The target is DCR71_04990, a UPF0235 family protein from Dehalococcoidia. Its site combines a strand and the adjoining loop with a helix near the C-terminus, offering hydrophobic side chains, exposed backbone and several charges.

Target sequence: MPLDLQNTDESHAKIAVQITPSASKNEVIGMQNDVLRIKISAPPVKGKANKELIDYLSHLLGISKDRLDIIKGHTSKNKLISIEGLSKISVLEKILSDTTR

The binder is a 119-residue nanobody, numbered sequentially along its chain rather than by an antibody scheme. Every structure and binding outcome here is a computer prediction, not a measurement.

Starting nanobody: QVQLVESGGGLVQAGGSLRLSCAASGSISSNNIMGWYRQAPGKQRELVAAINNRGWSIYADSVKGRFTISRDNAKNTVYLQMNSLKPGDTAVYYCNLRLVLRRGSEDYWGQGTQVTVSS

The two are predicted to dock like this:
């Protein structure tokens, strides 16, 4: 079976993230119970951490930024991200590839 | 070449528990995702839970809080503890191994094990 047919169970993945801003680099440090923990190299001011988060996720997942949206938690370390056109398993797969270097 | 051997399915009353196991053998790279999918008659196959080699896990919303996925990397074995079972959990459960490759992925599937939850 083609991979795309096996991953058509959702049109958008919704992923909870917990960020740690003002880190030395961008880095995924864990995923437990569907919560993705990420260090972000930007300070938590004037939307800089949010912009860096979206830029990082775009690079990490290999998708354009307009497919990513922070739908909750704009001013919180705990955020809900909508990811157009990917399933939760596809997100896990791509994160696994990047974190194994 | 990979083989998957599933066990633990069966008939159980609503509210009961089952534990599914799936052992993978063959040439298995460390960069992989193991998981469980299910398919009820007339329905599309859906993800139940998946876990990578670092223990990072995801769940379908319908099973959160009731099912727990875990793995033993030394045995290349994935487990699904299913608690508080409901008739709606009745399905054939398939073990999946997804090898994460430089370009794409490669999926292997078990033959499936029936789980039937009676009221």
């Amino acid at each position: 079976m083609p991979l795309d047919l096996q991953n058509t169970d959702e049109s958008h993945a919704k992923i909870a993230v917990q960020i740690t801003p003002s880190a030395s680099k961008n880095e995924v440090i864990g995923m437990q119970n569907d919560v993705l923990r990420i260090k972000i190299s930007a300070p938590p001011v004037k939307g800089k951490a949010n912009k860096e988060l979206i830029d990082y996720l775009s690079h990490l997942l290999g998708i354009s930024k307009d497919r990513l949206d922070i739908i909750k938690g704009h001013t919180s370390k705990n955020k809900l991200i909508s990811i157009e056109g990917l399933s939760k398993i596809s997100v896990l797969e791509k994160i696994l590839s990047d974190t194994t270097r | 070449q990979v083989q998957l051997v599933e066990s633990g399915g069966g008939l159980v009353q609503a509210g009961g528990s089952l534990r599914l196991s799936c052992a993978a053998s063959g040439s298995i790279s460390s960069n992989n995702i193991m998981g469980w999918y299910r398919q009820a008659p007339g329905k599309q196959r859906e993800l139940v839970a998946a876990i990578n080699n670092r223990g990072w896990s995801i769940y379908a919303d319908s099973v959160k809080g009731r099912f727990t996925i875990s793995r033993d990397n030394a045995k290349n074995t994935v487990y699904l503890q299913m608690n508080s079972l409901k008739p709606g959990d009745t399905a054939v459960y398939y073990c999946n191994l997804r090898l994460v490759l430089r370009r794409g992925s490669e999926d292997y599937w078990g033959q499936g094990t029936q789980v039937t939850v009676s009221s």

At the start, the nanobody's CDR2 makes most of the contacts. W56 lies across the target's V28–M31 strand and reaches I95 and T99, while I58 rests against target M31 and L92. From CDR1, N31 meets target T100 and I33 meets L96. Salt bridges join binder R98, in CDR3, to target E93, and framework D61 and K64 to target K88 and D34, respectively. Each mutant is built on the running best and compared with it, and all substitutions are in the nanobody.

I58→H, in CDR2, is predicted to be severely damaging. The isoleucine sits against the target's hydrophobic M31 and L92, whereas the mutant has no reliable docked structure. A flat, polar imidazole is probably a poor substitute for a branched hydrocarbon on this patch.

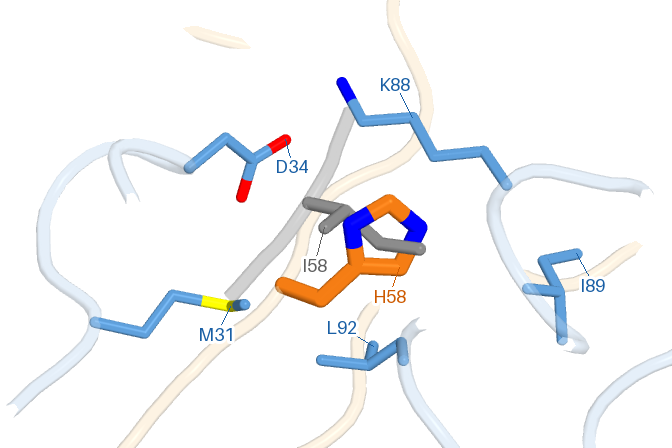
I58→H beside target M31, D34, K88, I89 and L92, with the old side chain gray, the new one orange and target residues blue. In every panel, a dashed line is a polar contact in that particular model; only those that persist from model to model count as bonds in the text.

G55→A, also in CDR2, is predicted to be tolerated. The glycine backbone hydrogen-bonds to target Q32, while alanine only grazes M31 and Q32. That bond appears dispensable, but the added methyl brings no gain, so glycine stays.

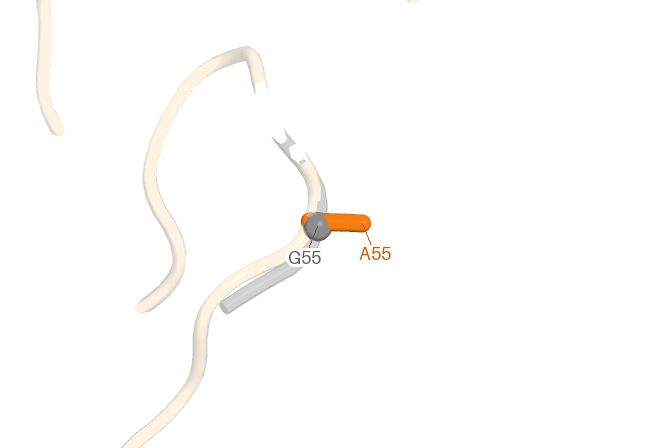
G55→A, with no target residue close enough to draw.

N32→M + N53→W + I58→E scores far below the running best and cannot be placed on the target with confidence. Neither asparagine, in CDR1 and CDR2 respectively, has a steady contact to lose. A carboxylate in place of I58, against target M31 and L92, is a plausible culprit, though the substitutions cannot be separated.

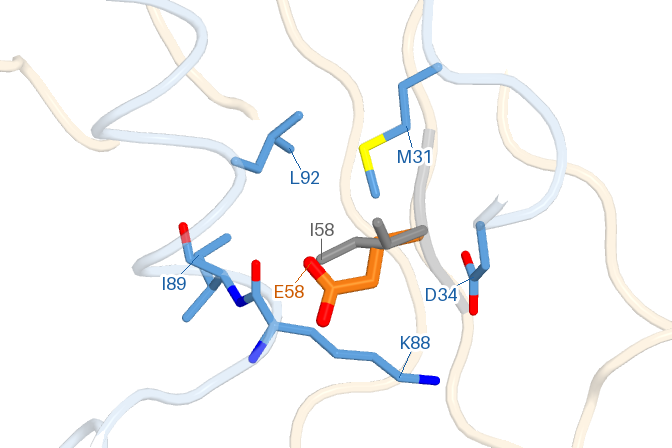
I58→E laid onto the earlier pose, near target M31, D34, K88, I89 and L92.

D107→V, in CDR3, is predicted to be advantageous and becomes the running best. Neither residue touches the target steadily, but elsewhere binder Y59 gains contact with target N33, and binder V100 with L96. The effect seems indirect, perhaps through the loss of a negative charge or a change in how CDR3 sits.

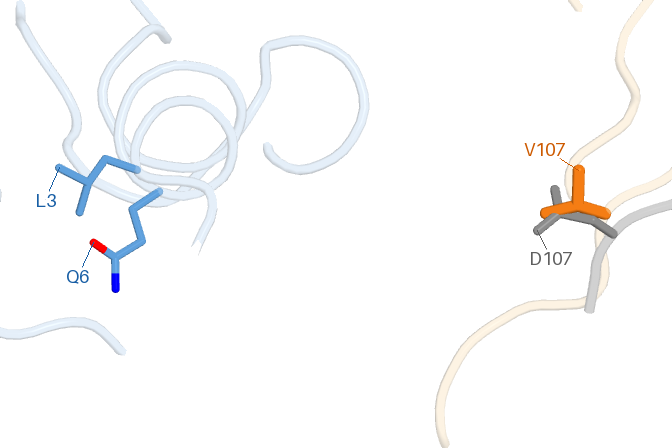
D107→V, with target L3 and Q6.

R98→Y makes a poorer predicted binder. The CDR3 arginine lies against target I89 and forms a salt bridge with E93, whereas the neutral tyrosine meets L3 instead. Binder L47 picks up I89, but CDR2 loses contacts with target Q32, N33 and D34. Giving up the charge pair likely loosens the wider interface.

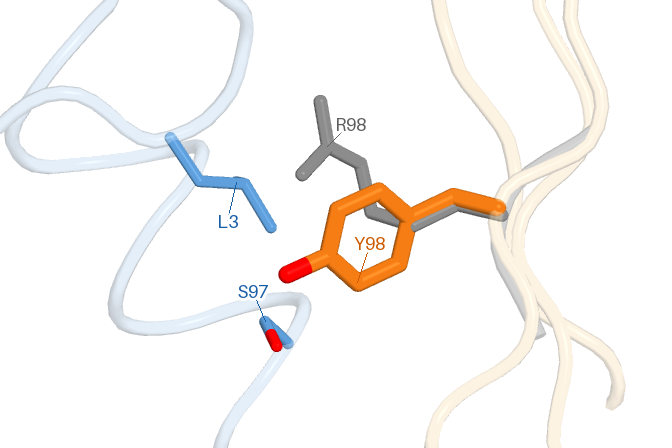
R98→Y with the old binder laid onto the new pose, showing target L3 and S97.

G104→A, further along CDR3, scores below the running best. Glycine just brushes target E93 and alanine has no steady partner. Away from the substitution, the bond from binder G55 to target Q32 and the contact of I58 with D34 disappear. The local contacts do not explain why.

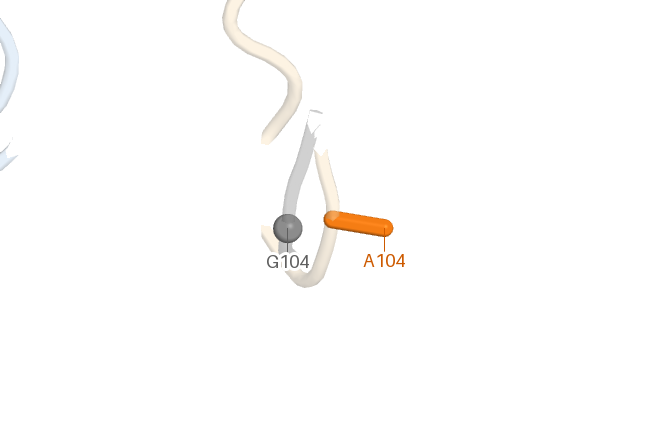
G104→A, with no target residue within drawing range.

N53→K is predicted to be damaging. The CDR2 asparagine makes glancing contact with target L96, and lysine finds nothing to hold. Binder I58 also loses target D34, and V100 loses L96, which suggests that the longer, charged side chain disturbs how the loops sit.

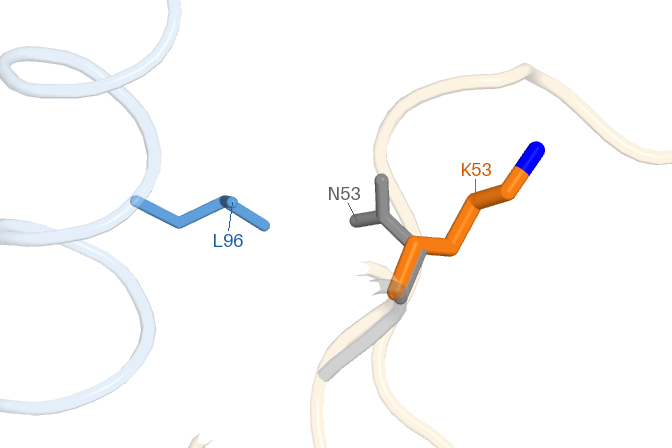
N53→K beside target L96.

R54→Q + W56→F + I58→L, all in CDR2, is a much poorer predicted binder, with no dependable pose. R54 only skims target T99, but W56 spans the strand and helix, and I58 contacts M31, D34, K88, I89 and L92. Both hydrophobic replacements are conservative, so shape may matter here as well as hydrophobicity, although no single substitution can be blamed.

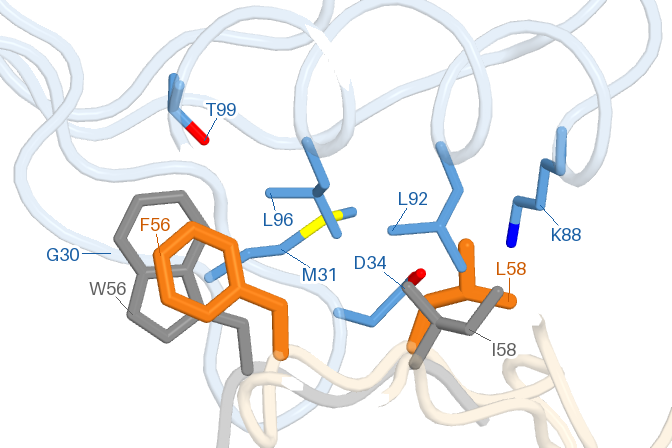
W56→F and I58→L among target G30, M31, D34, K88, L92, L96 and T99.

N32→H + I33→L + Y59→V scores below the running best. Position 32 stays at the fringe of target L96, while leucine at 33 keeps L92 and E93 but trades L96 for I89. In CDR2, valine lacks the tyrosine's firm contact with target N33 and its backbone hydrogen bond to K88, and binder W56 slips off I29. Any of these losses could contribute.

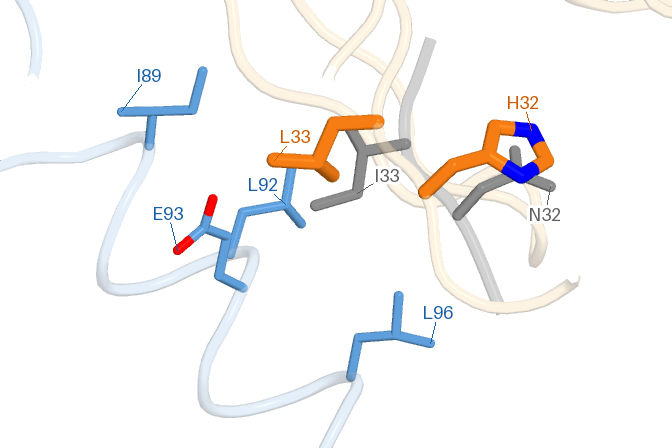
I33→L and N32→H, with target I89, L92, E93 and L96.

N31→K, in CDR1, is predicted to be advantageous and is carried forward. Asparagine by now only grazes target L96 and T100, while the longer lysine reaches the terminal R101. The pose shifts: binder I33 moves from target L92 and E93 toward S97 and T100, L47 gains I89, and W56 loses I95. Since lysine and arginine are both positive, reach and repositioning are likelier explanations than side-chain attraction.

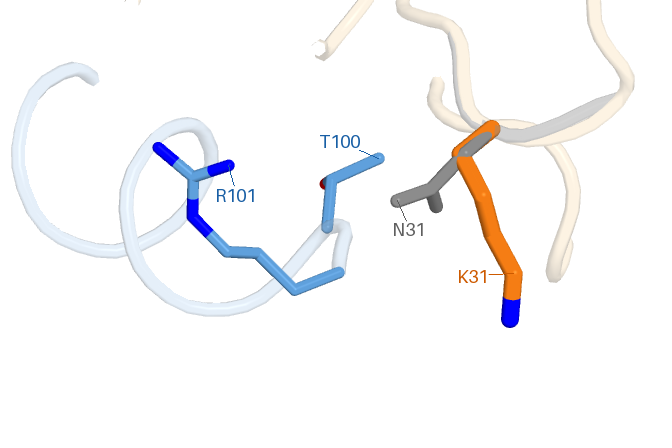
N31→K with the old binder laid onto the new pose, showing target T100 and R101.

G104→Q is predicted to be tolerated and is not kept. Glycine lightly touches target R101 in this pose, and glutamine makes no lasting contact. As glutamine is larger than alanine, simple crowding is an unconvincing account of the earlier G104→A result, though the background has also changed.

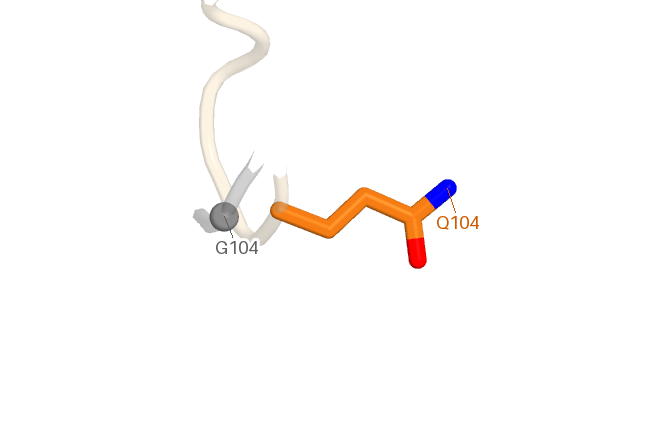
G104→Q, with no target residue near enough to show.

N52→T + R103→G + V107→N is a better predicted binder and takes over as the running best. In CDR2, asparagine contacts target L96 and hydrogen-bonds to T100, whereas threonine sits against L92 and L96, where its methyl group suits the leucines. The two CDR3 positions have no steady contact before or after. The pose shifts again, taking binder I33 off target S97 and T100, while K31 settles along L96 and hydrogen-bonds to the backbone of S97 and T99. This mutant alone cannot apportion the credit.

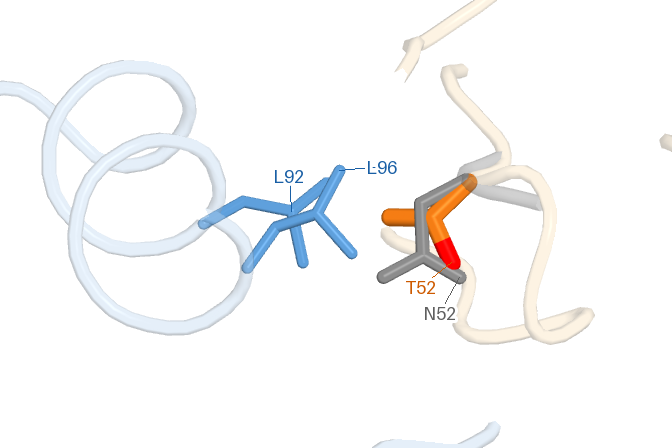
N52→T with the old binder laid onto the new pose, showing target L92 and L96.

N32→E + I33→L + R98→K is predicted to be damaging. Lysine preserves the salt bridge to target E93, and position 32 remains marginal. Leucine at 33 gains target I89 but gives up E93 and L96, while binder K31 loses L96 and its bond to S97, and W56 loses T99. A weaker CDR1 hold on the helix is a reasonable inference, but the cause is not isolated.

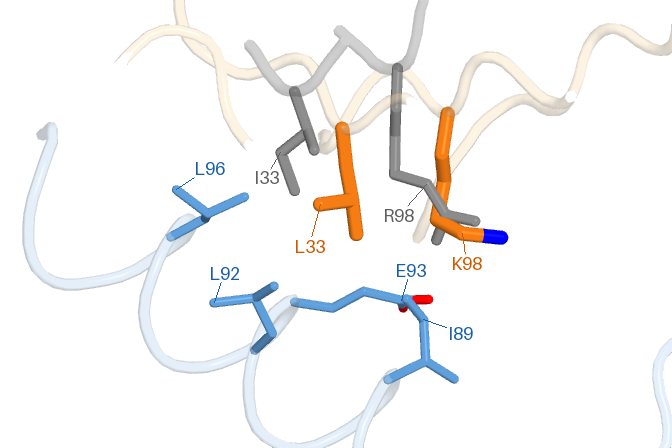
I33→L and R98→K against target I89, L92, E93 and L96.

N32→M + W56→S + S57→T scores below the running best. Methionine, like asparagine, only brushes target L96. Threonine keeps the main-chain hydrogen bonds that binder S57 makes with target M31 and D34, and adds one to the N33 backbone. Serine at 56 bonds to the M31 backbone but leaves V28, G30, I95 and T99 without the indole's cover. The new polar contacts probably cannot repay that lost surface.

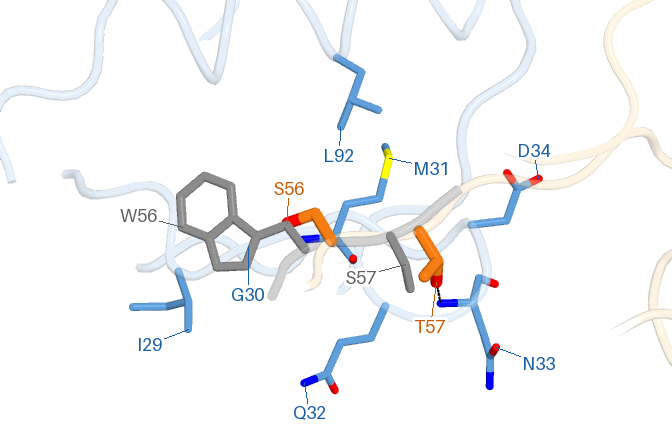
W56→S and S57→T along target I29–D34, with L92.

I33→E + S57→A + Y59→R is predicted to be severely damaging, and no trustworthy complex emerges. Originally I33 lies against target L92, E93 and L96, while S57 and Y59 make backbone bonds to M31, D34 and K88. Glutamate would bring negative charge beside target E93, and arginine positive charge near K88, so either could be at fault.

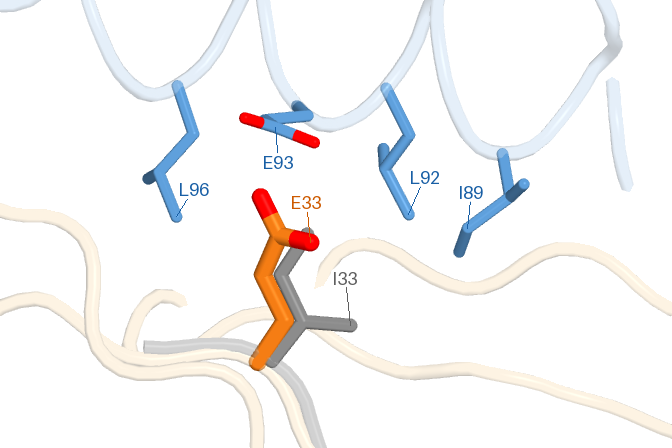
I33→E laid onto the earlier pose, near target I89, L92, E93 and L96.

T52→N, which restores the starting residue, scores far below the running best. Asparagine exchanges target L92 for T100, and the pose shifts, with binder I33 back on S97 and L47 back on I89. Binder R54 gains a bond to the T99 backbone, but K31 loses L96 and its bonds to S97 and T99. This single reversal shows that threonine matters in this background, probably by seating the nanobody where K31 can engage.

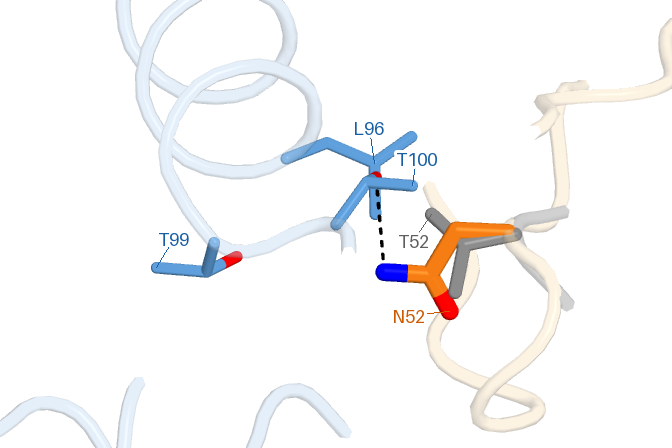
T52→N with the old binder laid onto the new pose, showing target L96, T99 and T100.

I33→W + S57→V + I58→Y makes a far poorer predicted binder, whose placement is uncertain. Both isoleucines fit against the target helix around L92, and S57 pairs with the backbone of M31 and D34. Large aromatic rings may overfill those spaces, although valine could also disturb the pairing.

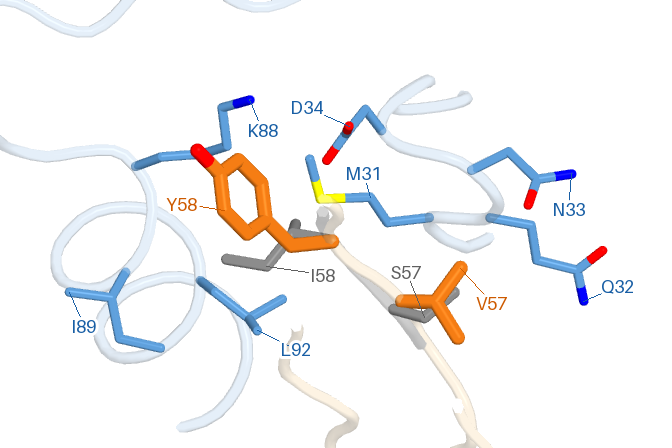
I58→Y and S57→V laid onto the earlier pose, with target M31–D34, K88, I89 and L92.

I58→T + R98→Y + S105→D is predicted to be heavily damaging. Threonine replaces the isoleucine's broad packing with a hydrogen bond to target D34. Tyrosine still touches target E93 but cannot form a salt bridge, and aspartate loses the hydrogen bond that CDR3 S105 makes to that same glutamate. The pose moves and binder S57 releases D34. Both the hydrophobic patch and the pairing with E93 appear weakened.

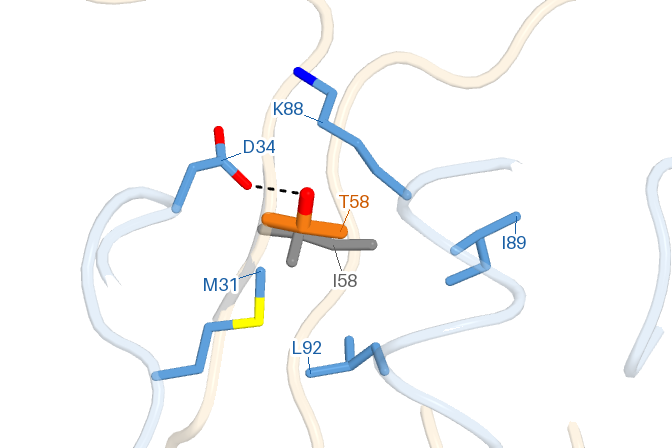
I58→T beside target M31, D34, K88, I89 and L92.

The best design overall is the N52→T + R103→G + V107→N mutant, which differs from the start by N31→K + N52→T + R103→G + D107→N. It is a far better predicted binder than the starting nanobody, and its interface is modelled with confidence.

Final nanobody: QVQLVESGGGLVQAGGSLRLSCAASGSISSKNIMGWYRQAPGKQRELVAAITNRGWSIYADSVKGRFTISRDNAKNTVYLQMNSLKPGDTAVYYCNLRLVLRGGSENYWGQGTQVTVSS

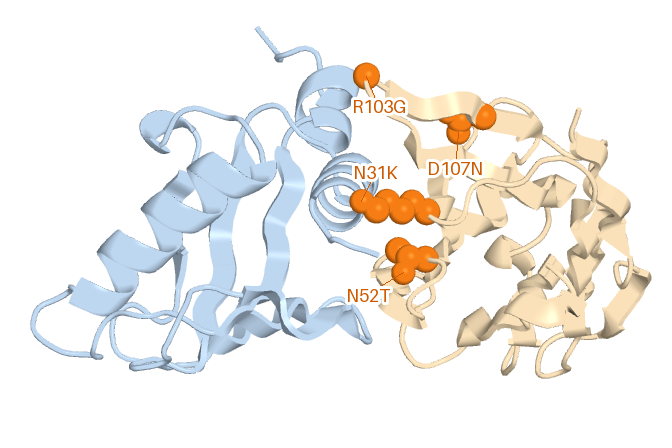
The final complex, with the target pale blue, the binder pale orange and side chains that differ from the start as orange spheres.

For this target, the predictions favor a close hydrophobic fit over the strand and helix. Binder W56 supplies a broad aromatic face, I58 a branched hydrocarbon against target M31, I89 and L92, and I33 and T52 compact, β-branched side chains against L92 and L96. Single substitutions support I58 and T52, while the case for I33 and W56 rests on contacts and combined mutants.

Around that core, the predictions favor lysine at binder position 31 to reach the backbone of target S97 and T99, and a positive side chain at 98 to pair with E93, accompanied by S105. Binder S57 and Y59 hold the target through backbone hydrogen bonds, and K64 pairs with D34. They disfavor histidine at 58, tyrosine at 98, lysine at 53, alanine at 104 and a return to asparagine at 52. With less certainty, they also argue against shrinking W56 or putting charged, bulky or differently branched side chains in place of I33 and I58.